Client: The target is 2-hydroxychromene-2-carboxylate isomerase from Pseudomonadota.

Its sequence is: MPAKTLEFIFDLVSPNAYLAWWPMKDMLARTGATLEITPVLLGGMHKLTGNAPPMIRDADVKGKVEYGFLEMRRFVAKHGLDRFALPQPFPFPTMTLQRMLLAVEGAERIALAEHLLVAIFERGLDVTDPAALGADLAAGGFDAAALAEAAQDPAIKQRLADNTAAAVERGAFGIPTWFVGSEMFFGKERLGQIEDELAG

The starting nanobody is: EVQLVESGGGVVQPGGSLRLSCAASGFWFGLYIMSWVRQAPGKGPEWVSWISLIGRKTFYADSVKGRFTISRDNSKNTLYLQMNSLRPEDTALYYCATDREGRRPFDSSSQGTLVTVSS

A model of the two together, with the target as the first chain:
Amino acid sequence: MPAKTLEFIFDLVSPNAYLAWWPMKDMLARTGATLEITPVLLGGMHKLTGNAPPMIRDADVKGKVEYGFLEMRRFVAKHGLDRFALPQPFPFPTMTLQRMLLAVEGAERIALAEHLLVAIFERGLDVTDPAALGADLAAGGFDAAALAEAAQDPAIKQRLADNTAAAVERGAFGIPTWFVGSEMFFGKERLGQIEDELAG
Amino acid sequence: EVQLVESGGGVVQPGGSLRLSCAASGFWFGLYIMSWVRQAPGKGPEWVSWISLIGRKTFYADSVKGRFTISRDNSKNTLYLQMNSLRPEDTALYYCATDREGRRPFDSSSQGTLVTVSS
Repeated sequence: MPAKTLEFIFDLVSPNAYLAWWPMKDMLARTGATLEITPVLLGGMHKLTGNAPPMIRDADVKGKVEYGFLEMRRFVAKHGLDRFALPQPFPFPTMTLQRMLLAVEGAERIALAEHLLVAIFERGLDVTDPAALGADLAAGGFDAAALAEAAQDPAIKQRLADNTAAAVERGAFGIPTWFVGSEMFFGKERLGQIEDELAG
Repeated sequence: EVQLVESGGGVVQPGGSLRLSCAASGFWFGLYIMSWVRQAPGKGPEWVSWISLIGRKTFYADSVKGRFTISRDNSKNTLYLQMNSLRPEDTALYYCATDREGRRPFDSSSQGTLVTVSS
């Protein structure tokens, strides 16, 4: 069977992107699918779609925010993700980081995304501290200076904005979102359906 | 408003026990690693223990391992420290924090709870 491509609409700010990452890797290994990461800005998607963070969107529905947190802890328990924690501050700005992801391609982008997810959601890296970010990237084997310079490139800035708008035009409204061809899947709870699509 | 309020400290003889509580409100307690930190008079803060979100992973400083037990109840937004076989060197102000390094990323209305171990 020819290998299929799984496109991940991705912003490092999403705790659910971190949580999905690990069972997604296992799924990719089982199916042989190729992962492509499309960096976007979740805040930009919310602005374009009228969506909001769950705490704002669901605040008036008694019990719904609390159920979401219970579900996240259940996901942690199921997949053994005991190193996961929200960083401080949370939320945090990711514009520069998402531009850094656009400065690299293929396997390097995947490696950088994973490194930063671990740095943020396992080690609590404060990404607003440029020295700490630079040291963490260098410790991971990345050229922090080159990434920082590329994040200032107007073409990369425009590409991030274009990716965000294009994802919304395709129907995305939040993260994590995946595409297999034209088929959209939203939420970390959809990995089973995604696996079926990749196998079919 | 975010609050962390410690209680359960007191004066106890060597070999005794105390149970500390940290009541949390105003933030998503169950999505944070929680820790206990202590500060003895005239000393800097010393990390004591931390616990993962769901409580399956716990870690202790060598100085307290085997004597102290950290636990949490996410339904009550409460962190605990059971301290057994207390020694005079455990005398300190104890406080909880929201990461494994003992940082408090937001203000708290409480200064911690004092544990004094003396004969």

Consultant: Every structure and every effect on binding here is a computed prediction, not a measurement.

Client: Numbering sequentially along each chain, the first design changes binder isoleucine 54 to aspartate, lysine 57 to arginine and proline 105 to histidine. Would it bind less well than the start?

Consultant: Yes, it is predicted to bind less well. Originally, Ile54 rests against the target's helical Arg73, Val76 and Ala77, Lys57 against target Asp82, and Pro105 against target Gln88. The variant cannot be placed reliably. Burying aspartate against the helix could be costly, but the blame cannot be assigned to one replacement.

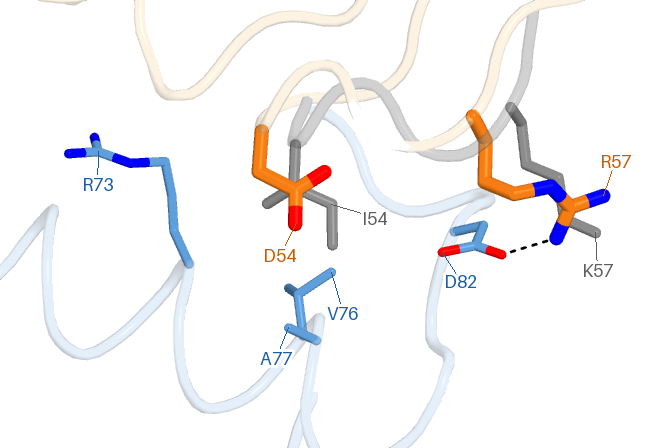
Isoleucine 54 to aspartate and lysine 57 to arginine, with old side chains gray, new ones orange, and target Arg73, Val76, Ala77 and Asp82 blue. These views use one predicted model apiece and draw its polar contacts as dashes; the text goes by what most predictions agree on, which may be fewer bonds.

Client: Does changing tryptophan 28 to tyrosine, serine 52 to alanine and leucine 53 to glycine give tighter binding?

Consultant: No, modelled binding is weaker. Binder Trp28 sits among target Met55, Phe69, Leu86 and Phe90, Leu53 meets target Phe84 and Ala85, and Ser52 grazes target Asp82. The new arrangement is uncertain, though smaller side chains plausibly cover less of this hydrophobic surface.

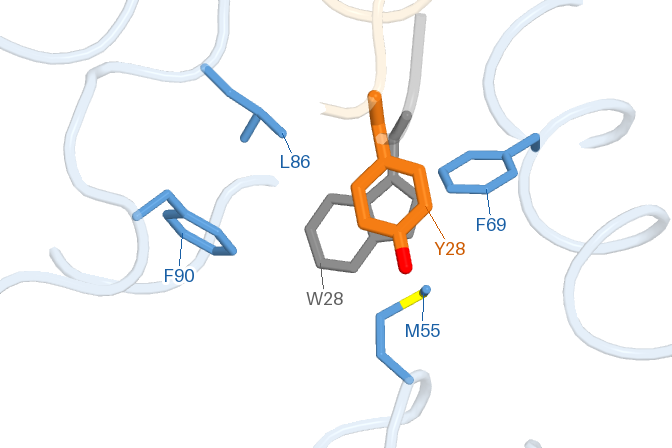
Tryptophan 28 to tyrosine, beside target Met55, Phe69, Leu86 and Phe90.

Client: Would isoleucine 54 to threonine be worth keeping?

Consultant: No, predicted binding declines, and no dependable complex emerges. Threonine is branched like isoleucine but smaller and more polar, suggesting that the target helix around Val76 and Ala77 prefers a fully nonpolar partner.

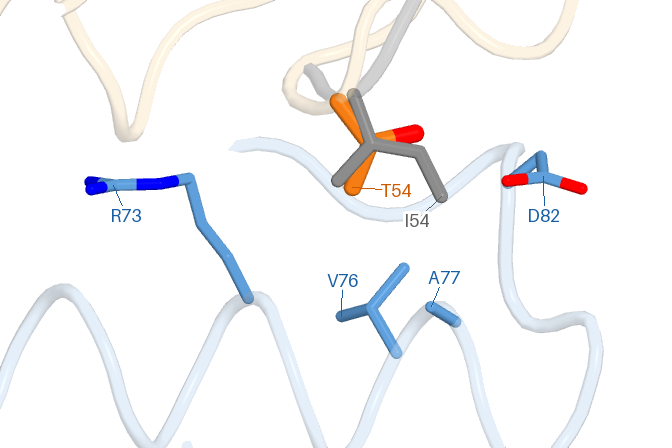
Isoleucine 54 to threonine, beside target Arg73, Val76, Ala77 and Asp82.

Client: Would the arginine 56 to lysine variant bind less well than the incumbent?

Consultant: Yes, that is the prediction. Binder Arg56 lies against target Ala77 and Asp82, hydrogen bonding to the former's backbone and forming a salt bridge with the latter. Lysine's placement is unresolved. It keeps the charge, but probably cannot span both partners as arginine's broad guanidinium group does.

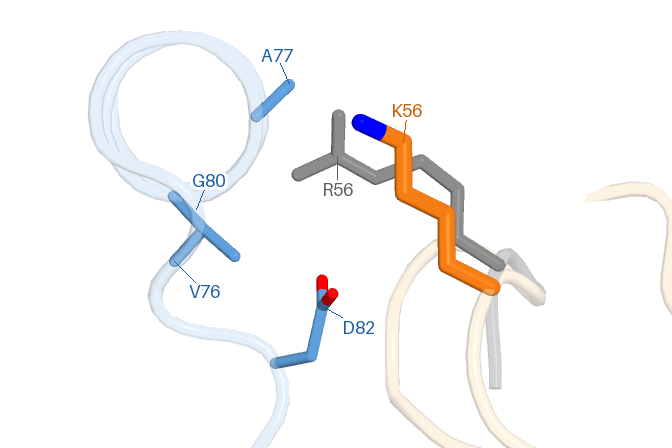
Arginine 56 to lysine, near target Val76, Ala77, Gly80 and Asp82.

Client: Does arginine 56 to threonine tighten binding?

Consultant: No, it is expected to loosen it. There is no trustworthy structure to inspect, but short, neutral threonine cannot form the salt bridge to target Asp82 and is unlikely to reach the Ala77 backbone.

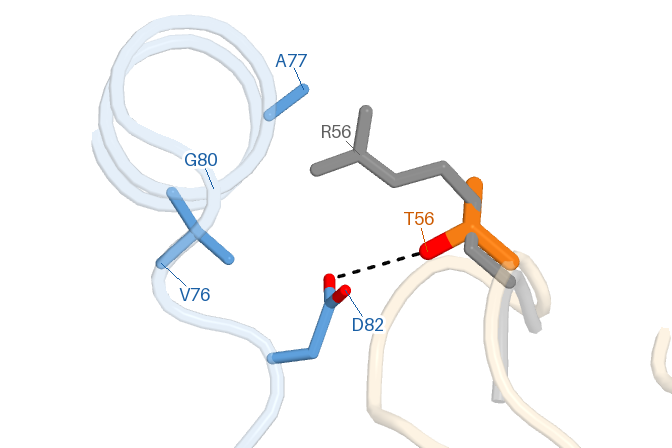
Arginine 56 to threonine, near target Val76, Ala77, Gly80 and Asp82.

Client: Would lysine 57 to tyrosine with arginine 103 to leucine be worth adopting?

Consultant: No, computed binding declines. Binder Lys57 touches target Asp82, while Arg103 only brushes target Gly124. The new contacts are unclear. Losing positive charge near the aspartate may hurt, but neither replacement is tested alone.

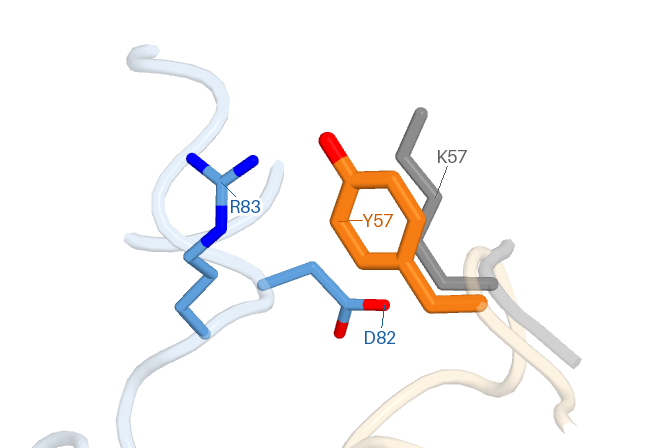
Lysine 57 to tyrosine, beside target Asp82 and Arg83.

Client: Would glycine 30 to valine weaken binding?

Consultant: Yes, according to the prediction, so the start remains the incumbent. Binder Gly30 hardly reaches target Arg73, and the variant has no reliable placement, so contacts do not explain this. Perhaps the loop needs glycine's small size or backbone freedom.

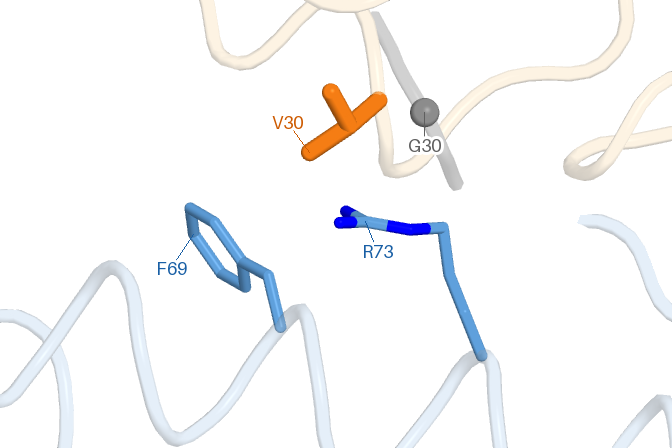
Glycine 30 to valine, near target Phe69 and Arg73.

Client: Does the variant with only lysine 57 to arginine bind more tightly than the incumbent?

Consultant: Yes, it is predicted to, and it becomes the incumbent. Binder Arg57 keeps the contact with target Asp82 and also lies against Arg83. The added packing apparently outweighs having like charges close together. This also suggests that the first design suffers from its other replacements.

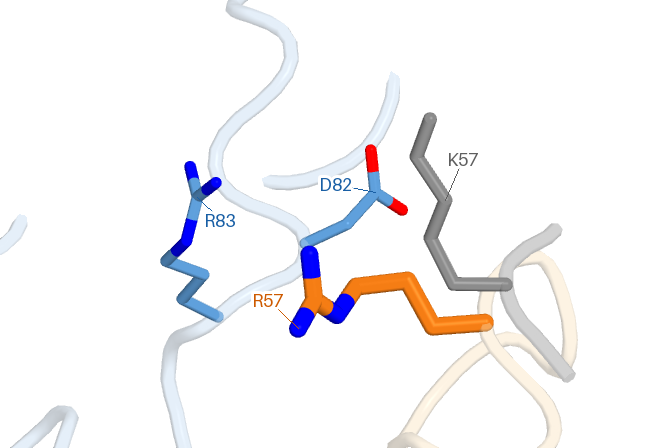
Lysine 57 to arginine, beside target Asp82 and Arg83.

Client: Would tryptophan 28 to methionine with serine 52 to asparagine be worth keeping?

Consultant: Yes, modelled binding improves, and both carry forward. Like tryptophan, binder Met28 nestles among target Met55, Phe69, Leu86 and Phe90. Asn52 adds a hydrogen bond to the backbone of target Asp82, while binder Leu53 loses touch with target Ala85. This design alone cannot show which replacement helps.

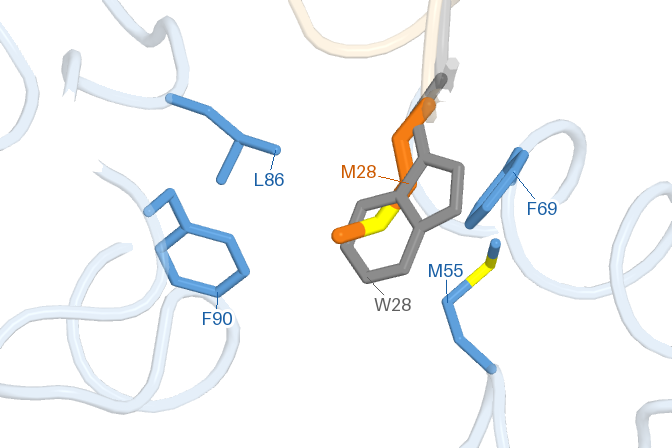
Tryptophan 28 to methionine, among target Met55, Phe69, Leu86 and Phe90.

Client: Would changing methionine 28 back to tryptophan make it bind less well?

Consultant: Yes, predicted binding falls. Asn52 stays in the binder, so this isolates a preference for Met28. Both side chains touch the same target residues, so the contacts give no reason, though flexible methionine may settle into the hydrophobic patch more easily than a rigid ring system.

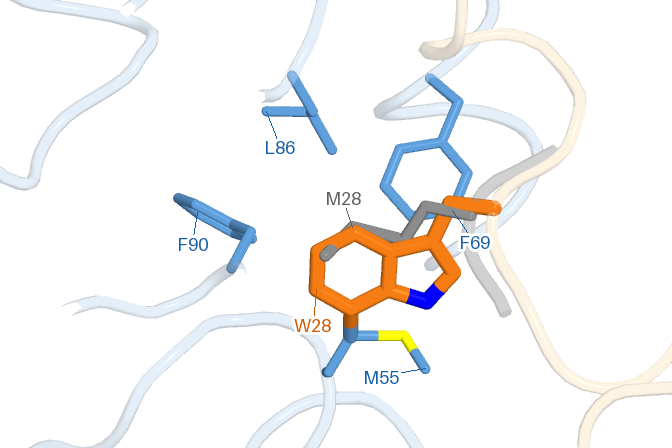
Methionine 28 to tryptophan, among target Met55, Phe69, Leu86 and Phe90.

Client: Does leucine 31 to isoleucine with tyrosine 32 to phenylalanine give tighter binding?

Consultant: No, computed binding is far weaker. Binder Leu31 contacts target Phe69, Met72 and Leu86, and its backbone hydrogen bonds to that of Leu86, which binder Tyr32 also touches. The variant yields no convincing complex. Branching nearer the backbone might disturb that bond, or the lost hydroxyl might matter; this design cannot separate them.

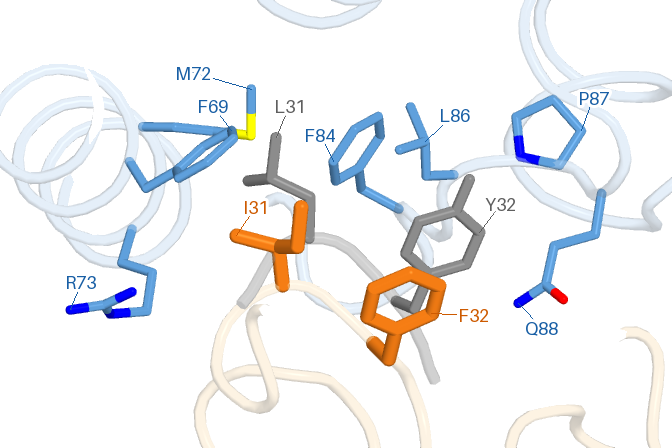
Leucine 31 to isoleucine and tyrosine 32 to phenylalanine, near target Phe69, Met72, Leu86 and Gln88.

Client: Would leucine 31 to methionine be worth adopting?

Consultant: No, predicted binding declines. Binder Met31 keeps leucine's contacts and backbone hydrogen bond and also reaches target Phe84, while binder Pro105 gains contact with target Gln88. These gains do not explain the decline: touching more need not mean fitting better.

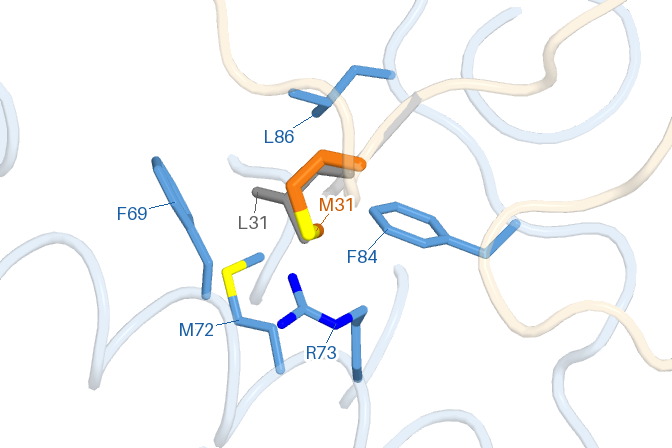
Leucine 31 to methionine, near target Phe69, Met72, Phe84 and Leu86.

Client: Would a design pairing leucine 31 to methionine with asparagine 52 to serine bind less well than the incumbent?

Consultant: No, it is expected to bind about as well, and the incumbent stays. Binder Met31 again reaches target Phe84. Ser52 gives up the hydrogen bond to target Asp82, while binder Leu53 regains target Ala85. Serine seems to offset methionine's cost, perhaps by letting its neighbour settle.

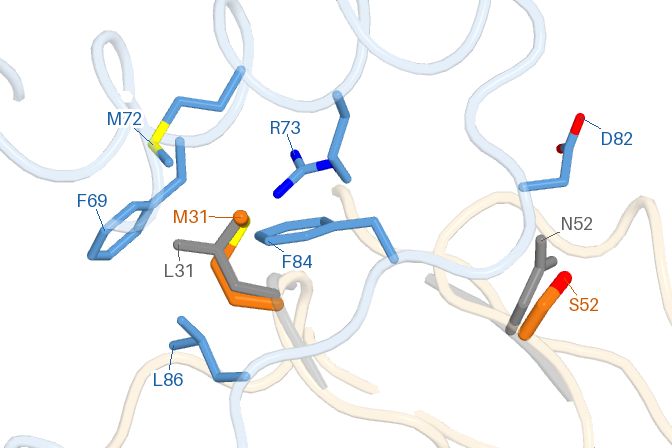
Leucine 31 to methionine and asparagine 52 to serine, near target Phe69, Asp82, Phe84 and Leu86.

Client: Does the leucine 53 to isoleucine variant bind more tightly?

Consultant: Yes, in the prediction it does, making it the incumbent. Where Leu53 meets only target Phe84, Ile53 also reaches target Arg73 and Ala85. Size and hydrophobicity hardly change, so the benefit probably comes from shape.

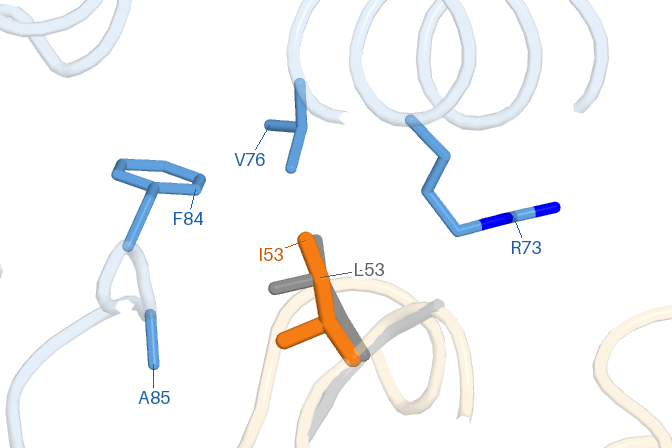
Leucine 53 to isoleucine, beside target Arg73, Val76, Phe84 and Ala85.

Client: Would asparagine 52 to isoleucine be worth keeping?

Consultant: No, modelled binding declines. Ile52 touches target Asp82, but its side chain cannot make asparagine's hydrogen bond. Binder Arg56 also stops packing against target Ala77, and the charge of binder Arg57 no longer sits near target Arg83. A bulky nonpolar group may unsettle this polar corner.

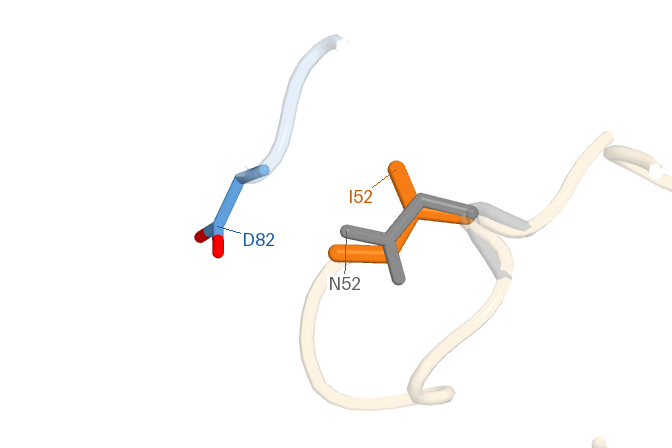
Asparagine 52 to isoleucine, beside target Asp82.

Client: Would combining leucine 31 to methionine, asparagine 52 to serine and threonine 98 to serine weaken binding?

Consultant: No, it is predicted to bind better, and all three carry forward. Met31 adds target Phe84, Ser52 loses the hydrogen bond to target Asp82, and binder Arg57 gains packing against target Arg83. Ser98 keeps threonine's hydrogen bond to target Gln88 and adds another through its own backbone. That may be the advantage, since the other two replacements together are about neutral alongside binder Leu53. But Ile53 is now present, and Ser98 is not tested alone.

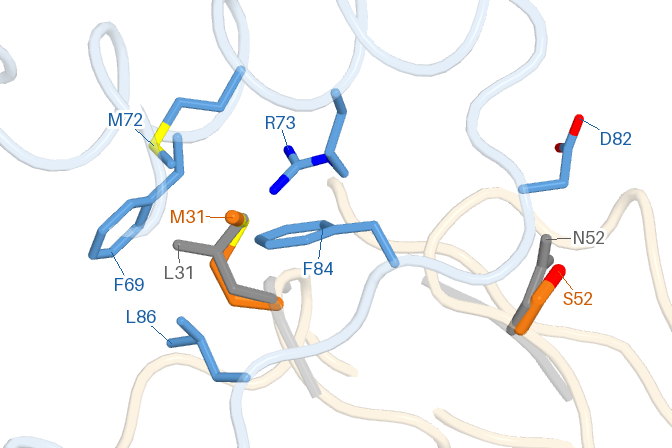
Leucine 31 to methionine and asparagine 52 to serine, near target Met72, Asp82, Phe84 and Leu86.

Client: Does isoleucine 54 to methionine tighten binding?

Consultant: No, computed binding is weaker. Met54 keeps target Arg73 but loses Val76 and Ala77, although binder Met31 now touches Arg73 too. As threonine also fares worse here, the helix seems to favor a side chain that is both compactly branched and nonpolar.

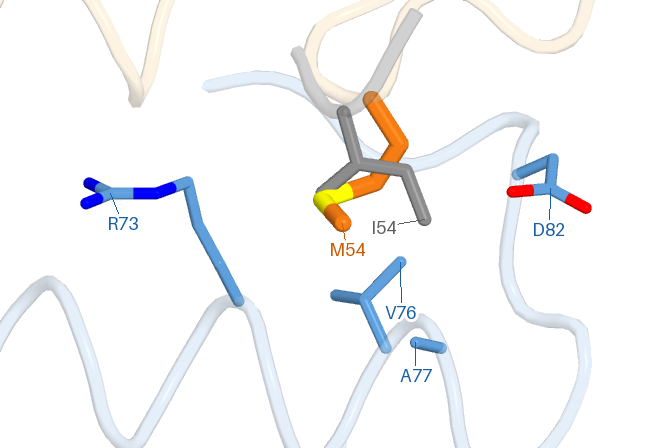
Isoleucine 54 to methionine, beside target Arg73, Val76, Ala77 and Asp82.

Client: Would glycine 30 to aspartate with isoleucine 53 to arginine be worth adopting?

Consultant: No, predicted binding declines sharply. In the incumbent, Gly30 skims target Arg73 and Ile53 lies against target Phe84 and Ala85. The variant cannot be positioned with confidence. Arginine would bring charge to a nonpolar contact near target Arg73, and aspartate could strain the binder's loop, so either may be responsible.

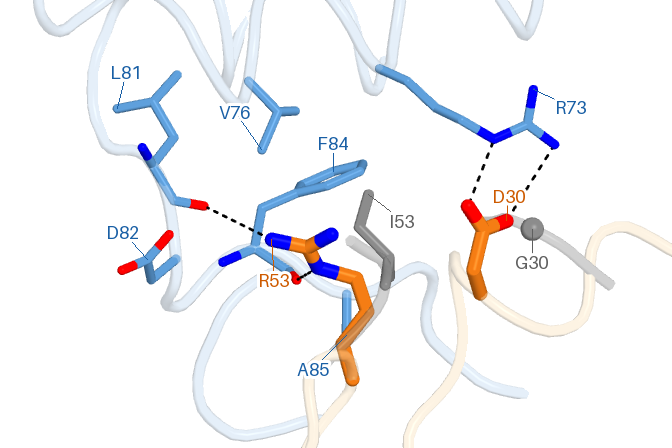
Isoleucine 53 to arginine and glycine 30 to aspartate, near target Arg73, Val76, Phe84 and Ala85.

Client: Which design is best overall?

Consultant: The one carrying Met28, Met31, Ile53, Arg57 and Ser98, with position 52 back at serine. It is predicted to bind far better than the start, with a confidently modelled interface.

Its sequence is: EVQLVESGGGVVQPGGSLRLSCAASGFMFGMYIMSWVRQAPGKGPEWVSWISIIGRRTFYADSVKGRFTISRDNSKNTLYLQMNSLRPEDTALYYCASDREGRRPFDSSSQGTLVTVSS

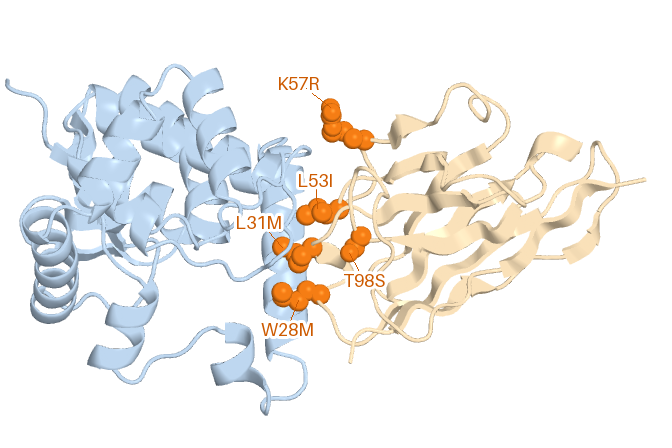
The whole final complex, with the target pale blue, the binder pale orange and side chains that differ from the start as orange spheres.

Client: What does this target want from a binder?

Consultant: The predictions favor well-shaped hydrophobic side chains: flexible Met28 against target Met55, Phe69, Leu86 and Phe90, Ile53 against target Phe84 and Ala85, and Ile54 on the target helix at Arg73, Val76 and Ala77. Binder position 31 combines nonpolar packing with a backbone hydrogen bond to target Leu86, though methionine there belongs to an improvement only alongside Ser52, Ile53 and Ser98.

Around these, they favor arginines at binder positions 56 and 57 near target Asp82, a small polar residue at 52, and hydrogen bonding from 98 to target Gln88. In the final model, binder Tyr32 and Phe106 also meet that glutamine, Ile33 meets target Ala85, and Arg100 reaches target Glu122 and Arg123.

They disfavor shortening binder Arg56, putting polar or unbranched residues at 54, isoleucine at 52 and replacing Gly30. The largest predicted losses come from paired binder replacements, Ile31 with Phe32 and Asp30 with Arg53, so even conservative changes at the hydrophobic contacts call for caution.